Designing a minibinder against Pseudomonas Immunity protein 50

The target is Immunity protein 50 from Pseudomonas, or possibly one domain of it: MKHWNELDGSIFLSKIFSYPVEIGKIALFSFTIENDQPSISMDFDIPEFPDNLPEKWKSTEYNMCRTGITCNDIKDLKILNLPVHEVFTVQINRENDYFTFEAISDSASIKFNTKFISITEPTVYINGPDDYYFK

The starting design is a 91-residue minibinder: MRKKSKYSRRLRKFLMQSYLDDILIEVKKTGEYTDEVYENMRELLELLEESGIDPRDYVLRYIRKHYEFFSDEEIEILYEIKEVLSELAAQ

Folding the sequences together gives this model.
Amino acid sequence: MKHWNELDGSIFLSKIFSYPVEIGKIALFSFTIENDQPSISMDFDIPEFPDNLPEKWKSTEYNMCRTGITCNDIKDLKILNLPVHEVFTVQINRENDYFTFEAISDSASIKFNTKFISITEPTVYINGPDDYYFK
Amino acid sequence: MRKKSKYSRRLRKFLMQSYLDDILIEVKKTGEYTDEVYENMRELLELLEESGIDPRDYVLRYIRKHYEFFSDEEIEILYEIKEVLSELAAQ
Repeated sequence: MKHWNELDGSIFLSKIFSYPVEIGKIALFSFTIENDQPSISMDFDIPEFPDNLPEKWKSTEYNMCRTGITCNDIKDLKILNLPVHEVFTVQINRENDYFTFEAISDSASIKFNTKFISITEPTVYINGPDDYYFK
Repeated sequence: MRKKSKYSRRLRKFLMQSYLDDILIEVKKTGEYTDEVYENMRELLELLEESGIDPRDYVLRYIRKHYEFFSDEEIEILYEIKEVLSELAAQ
């Protein structure tokens, strides 16, 4: 898969971006496993900033875009070297009946298979000069 | 035969969101309540019943949660979907 827009739940992402948003770098904020579902949720920033903000949003100068994924019926979770304050590069591949997910940084990795995957609705916010992630 | 409620809580939440997204997209695209729309509505209603969630409340919560993303036209469509879904649930 090449774009976040290909995932279920991308209706809201597609409203605030006038172009397809490539799957790539993320700044990971949270990673949650609900073992008995089984499900994984992740919240993260993407380096792209929306070019089509809703009129109903505040007239505040925003500089960051946050989104996330939810995954259901996950299998074969492998995590190496978390937590870490590093940018991950994400790859998502569709197989016949499931998706493979990989997020790899300089020192860490998150890998699993999932039958269902969706992207969450995006938000925007102001990251101060001291908290910049992507450069 | 009743489909067993074997979906986890998280999967049911995922599917409910997906069905309502799809209903909105199709109604907006075609301007009609097609057979596909009604099929998706029935699937959504089954999941809402299993979750103990009132159909009207669910659609209102969906509107409130995503309000800033929706055009006035989409809000009007969602209010119509709410009424159609509620009527279908009462049958």

The site on the target mixes nonpolar side chains, including I11, F12, I16, W57 and F116, with polar and charged ones, including D8, K15, E34, Q37, K56 and E121. The binder meets it mainly through its first helix and the stretch where its third helix leads into the fourth.

All structures and binding effects here are computed, with none measured. Each mutant is made from, and compared with, the best design so far, called the parent.

What happens if we make L24F and K65R together? In the binder's first helix, L24 only grazes target I11, and in the third, K65 only grazes target E121. The mutant is more likely to bind, by the model, and becomes the parent. F24 now rests against I11, while R65 still just brushes E121. The larger ring plausibly closes a nonpolar gap, but neither change is tested alone, so neither can take the credit.

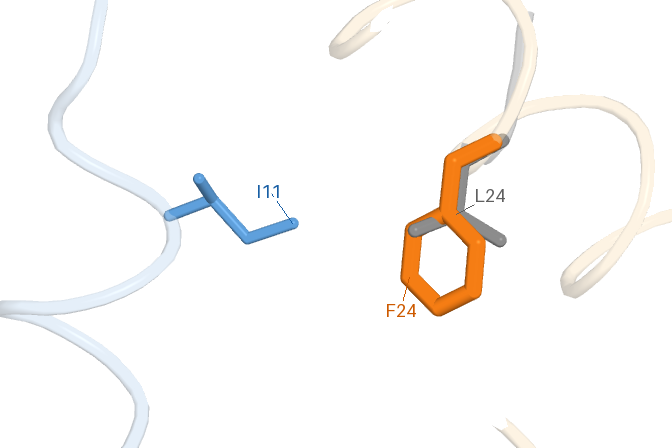
L24F beside target I11, with the old side chain gray, the new one orange and the target's residues blue, as in all the close-ups. In every panel, a dashed line is a polar contact in that particular model; some don't hold up in repeat predictions, and the text doesn't count them.

What about R10K? In the first helix, R10 lies against target E34, Q37 and S39, with a salt bridge to E34 and a backbone hydrogen bond to Q37. The change is predicted to be tolerated, with no real gain, so the parent stays. Lysine loses S39 but keeps the bridge and the backbone bond, which probably matter more.

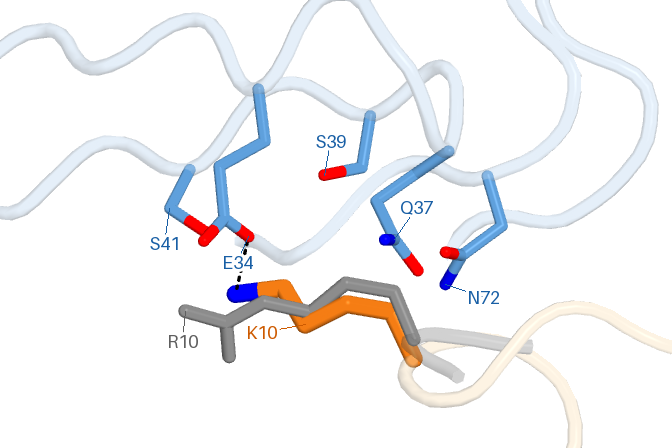
R10K with target E34, Q37 and S39.

How does E74M fare, given that E74 in the fourth helix forms a salt bridge with target K15? It is predicted to be severely damaging and is dropped. Methionine still touches K15 but cannot pair with its charge. Binder F70 also loses contact with K15, and binder K28 no longer sits near that like charge, while binder D21 gains contact with target I11. The likely lesson is that K15 needs an acidic partner.

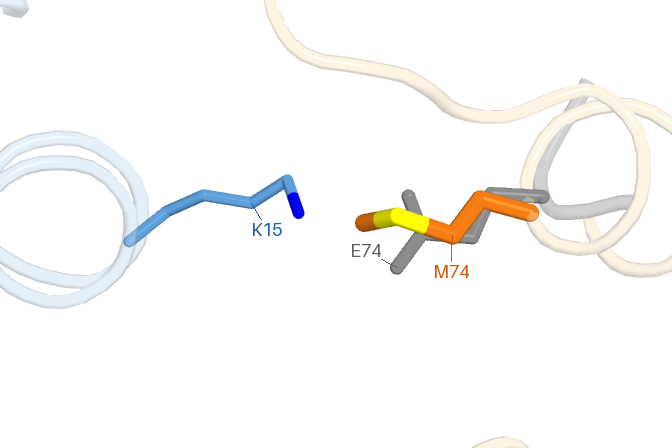
E74M beside target K15.

What does F14H do in the first helix, where F14 sits against target D8, F116, I117 and S118? It is predicted to be advantageous and is carried forward. Histidine stays against F116, I117 and S118 and forms a hydrogen bond to D8, while binder D21 comes to rest on target I11. A flat ring with polar nitrogens seems to suit a spot where nonpolar surface borders an acid.

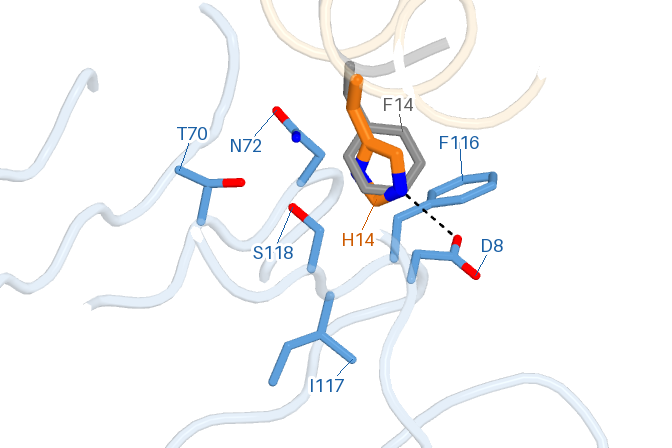
F14H among target D8, F116, I117 and S118.

And E68V, in the third helix? E68 leans on target K56 and W57 and forms a hydrogen bond with W57. By the model, the mutant is about as likely to bind as the parent, which we keep. Valine touches both residues without the hydrogen bond, suggesting that this bond contributes little.

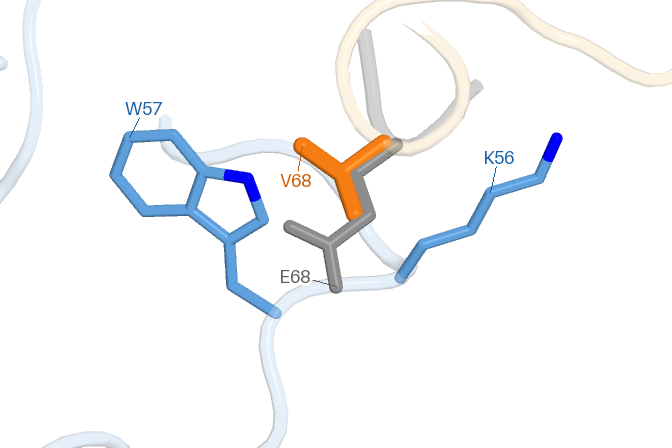
E68V with target K56 and W57.

What if D21R reverses the charge of the first-helix residue now touching target I11? This mutant is less likely to bind, by the model, and is set aside. R21 forms a salt bridge with target D8 and contacts G9. However, binder H14 loses its hydrogen bond to D8 and its contact with I117, and binder I25 leaves I11. Arginine appears to compete with H14 for the same acid, so the new bridge may cost more than it brings.

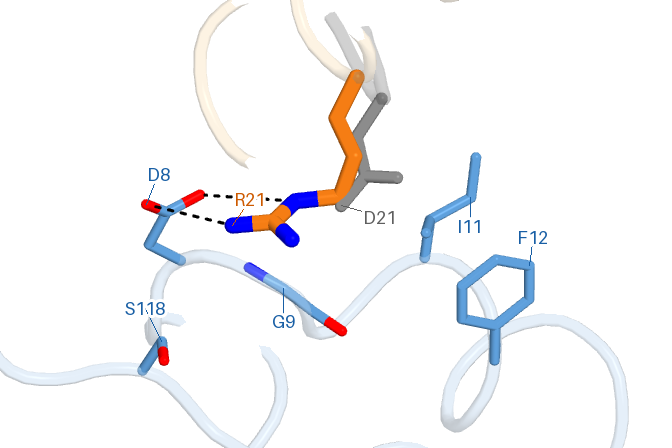
D21R near target D8, G9 and I11.

What should we expect from H66F? In the third helix, H66 lies against target F12 and forms a hydrogen bond with target E121. The change is predicted to be advantageous, giving us a new parent. F66 gives up the bond but contacts both F12 and E121. Binder R65 now forms a salt bridge with E121, and binder H14 settles against target D8. Phenylalanine is probably a better neighbour for the nonpolar F12, and it may leave E121 free to pair with the arginine.

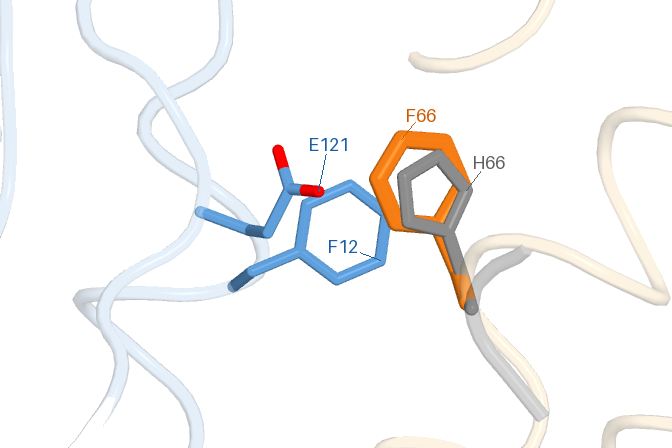
H66F with target F12 and E121.

How do S8L and H14I work as a pair? The binder's loop residue S8 touches target Q37 and forms a hydrogen bond with it, while H14 bonds to target D8 and lies against D8, F116, I117 and S118. The pair is predicted to be damaging and is not kept. L8 touches Q37 without the bond, and I14 trades all the histidine's partners for target T70. Binder R9 also loses its salt bridge to target E34 and its backbone bond to Q37. Both changes remove a hydrogen-bonding group, so either could be responsible.

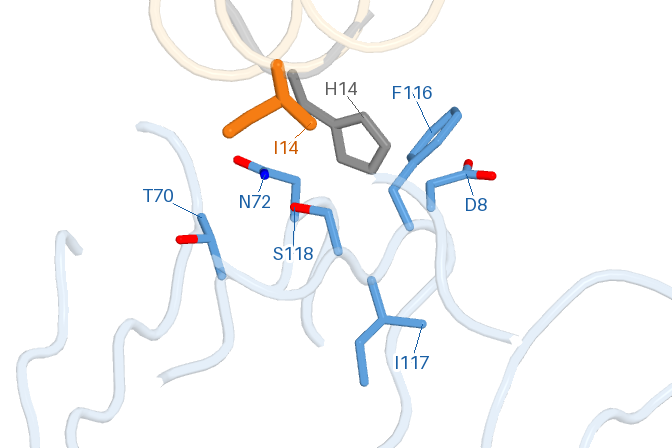
H14I among target D8, T70, F116, I117 and S118.

What if R10K comes with E49D? R10 still engages target E34, Q37 and S39, whereas E49, in the second helix, has no lasting contact with the target. The pair is predicted to be tolerated, and the parent stands. K10 keeps the E34 bridge and the Q37 backbone bond, reaches target T70 and N72, and forms a hydrogen bond with target S41. D49 finds no partner, and binder L15 loses a contact with target F116. Gains and losses may roughly cancel.

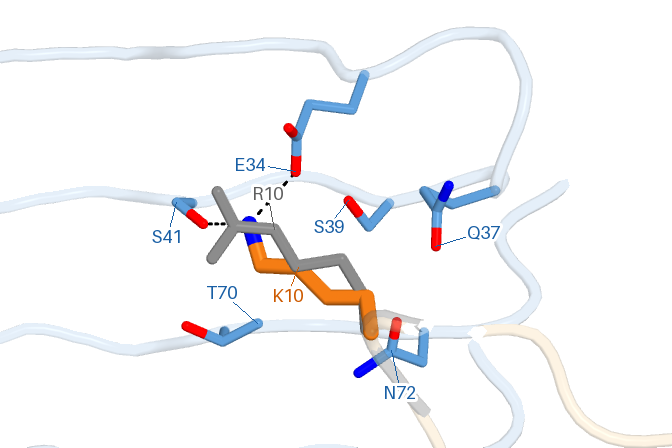
R10K with target E34, Q37, S41, T70 and N72.

What comes of D22A, at a first-helix position that does not consistently touch the target? Binding is about equally likely, by the model, so we keep the parent. Alanine does not engage the target either, which presumably explains why losing the charge matters little.

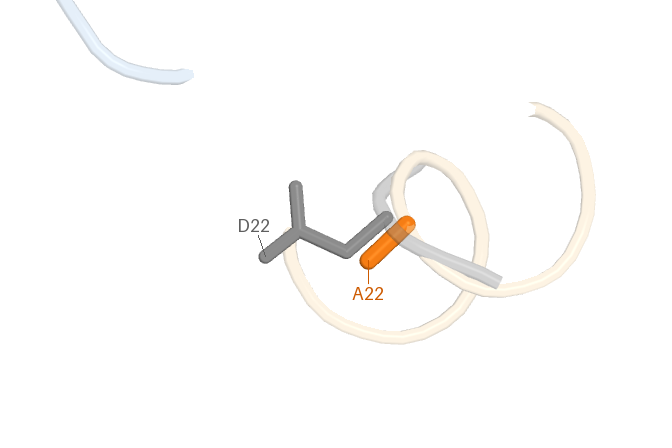
D22A, with no target residue close enough to be drawn.

How does R10K alone behave in this parent, where R10 contacts target E34, Q37 and S39? Again it is predicted to be tolerated and is not adopted. Lysine makes the same contacts as it does alongside E49D, this time with binder L15 staying on target F116. The preserved links to E34 and Q37 seem to be enough.

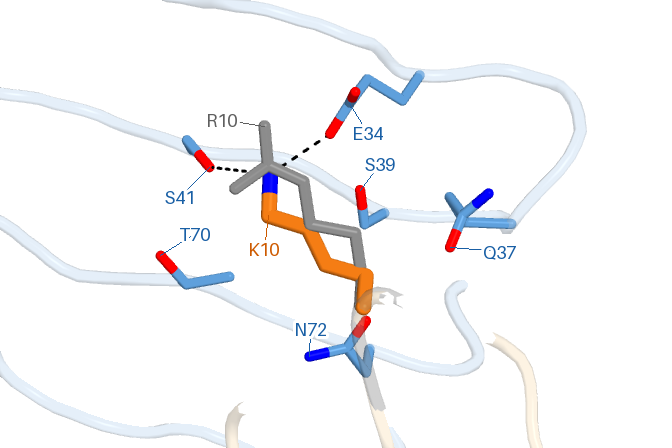
R10K among target E34, Q37, S39, S41, T70 and N72.

And how does E68V fare now that F66 is nearby, with E68 still touching target K56 and bonded to W57? The model finds binding about as likely as before, and the parent is unchanged. Valine again keeps both neighbours without the bond, supporting the idea that contact is sufficient here.

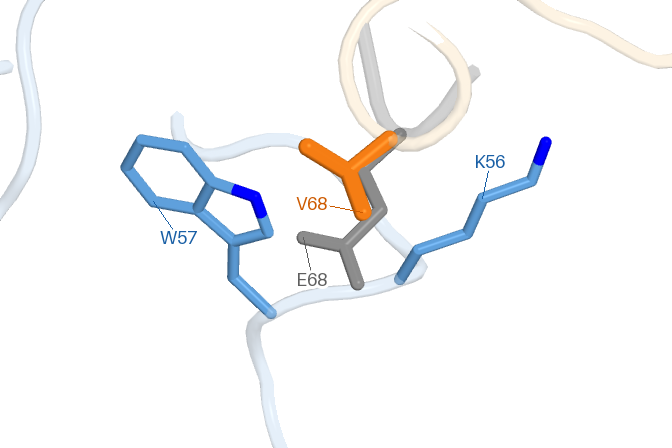
E68V beside target K56 and W57.

What does S86A do, in a part of the fourth helix that makes no regular contact with the target? It is predicted to be tolerated but is not carried forward. A86 also stays out of the interface. Binder S8 loses its hydrogen bond to target Q37, a shift that the contacts at position 86 do not explain.

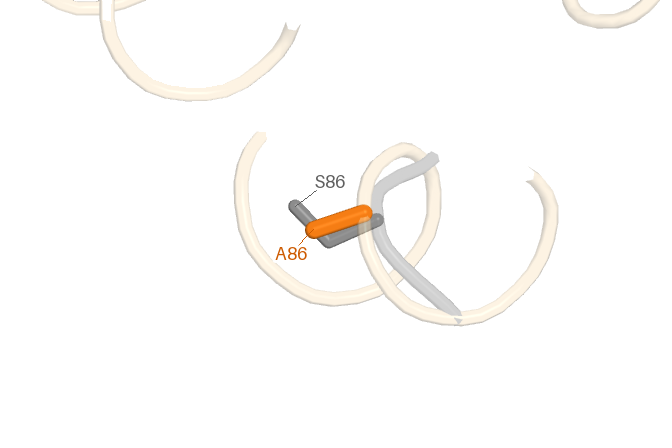
S86A, with no target residue near enough to show.

What about K82R, at another fourth-helix position without a stable partner on the target? By the model, the mutant is about as likely to bind, and the parent remains. Arginine keeps the charge and gains no partner, so the interface probably feels little difference.

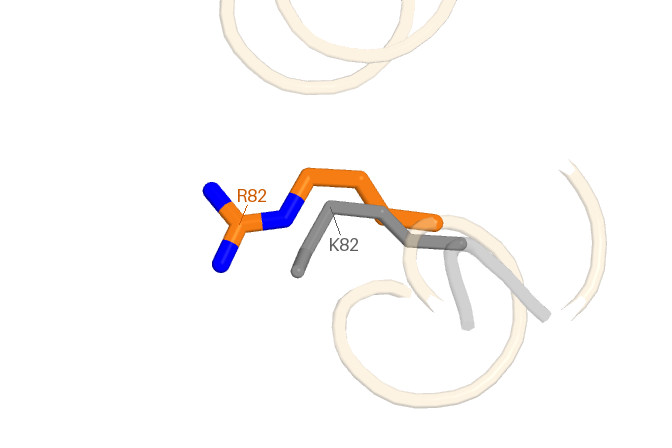
K82R, with no target residue within drawing range.

What happens when R10H replaces the arginine that pairs with target E34 and touches Q37 and S39? The change is predicted to be tolerated, leaving the parent in place. Histidine forms hydrogen bonds with E34 and S39 and keeps the backbone bond to Q37, although neither it nor binder R9 now makes a salt bridge to E34. Position 10 thus seems able to serve E34 with either a charge or a hydrogen bond.

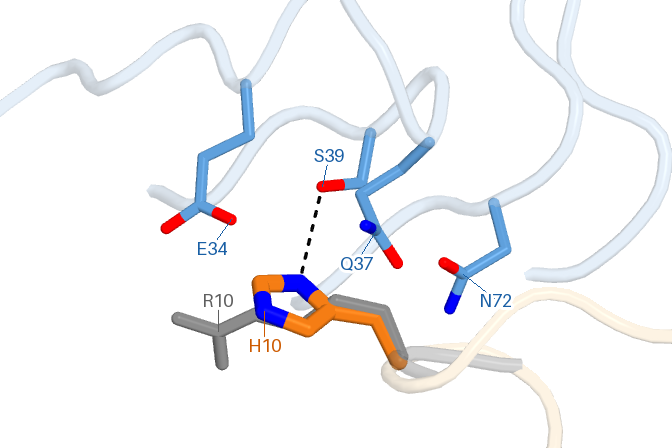
R10H with target E34, Q37 and S39.

What follows from L15Y, where the first-helix leucine rests on target F116? The mutant is far less likely to bind, by the model, and is discarded. Tyrosine still touches F116, but binder H14 loses contact with F116 and I117, and binder S8 loses its bond to target Q37. The bulkier ring probably crowds its neighbour out of position.

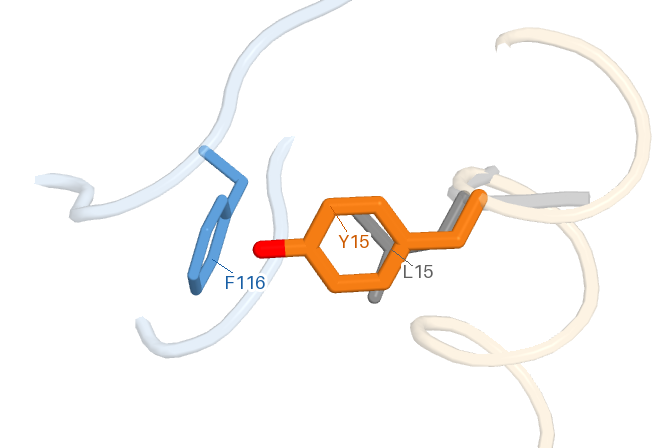
L15Y beside target F116.

And if we combine L15E with E74G, changing the leucine on target F116 and the glutamate paired with target K15? This is predicted to be severely damaging, and the parent is retained. Neither new residue holds a contact with the target. Binder R9 loses its links to target E34 and Q37, and binder K28 is no longer near K15. A charge likely suits F116 poorly, and glycine offers K15 nothing, though this mutant cannot separate the two effects.

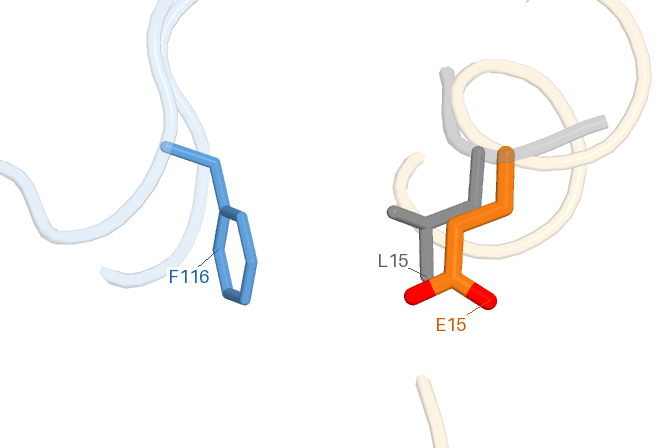
L15E beside target F116.

The best design overall carries F14H, L24F, K65R and H66F. By the model, it is far more likely to bind than the starting design, and its interface is predicted with confidence.

Its sequence is: MRKKSKYSRRLRKHLMQSYLDDIFIEVKKTGEYTDEVYENMRELLELLEESGIDPRDYVLRYIRRFYEFFSDEEIEILYEIKEVLSELAAQ

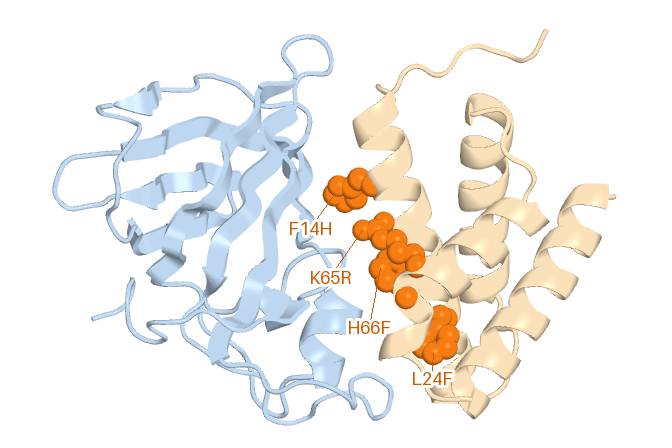
The whole final complex, with the target pale blue, the binder pale orange and the side chains that differ from the start as orange spheres.

So what does this target want from a binder? The predictions favor an acid at binder position 74 for target K15, a leucine at 15 against target F116, and a polar ring at 14 that lies on target residues 116 to 118 while bonding to D8. They also favor phenylalanine at 66, joining the untested binder residues F69 and F70 around target F12. Binder F24 on target I11 and binder R65 by target E121 are supported only as a pair.

There is more freedom at binder position 10, where arginine, lysine and histidine all engage target E34 and Q37, and at 68, where glutamate and valine both sit against target K56 and W57. The changes tried away from the interface make little predicted difference. What the predictions advise against is removing the acid at 74, adding bulk or probably charge at 15, and placing an arginine at 21, where it can compete with binder H14 for target D8.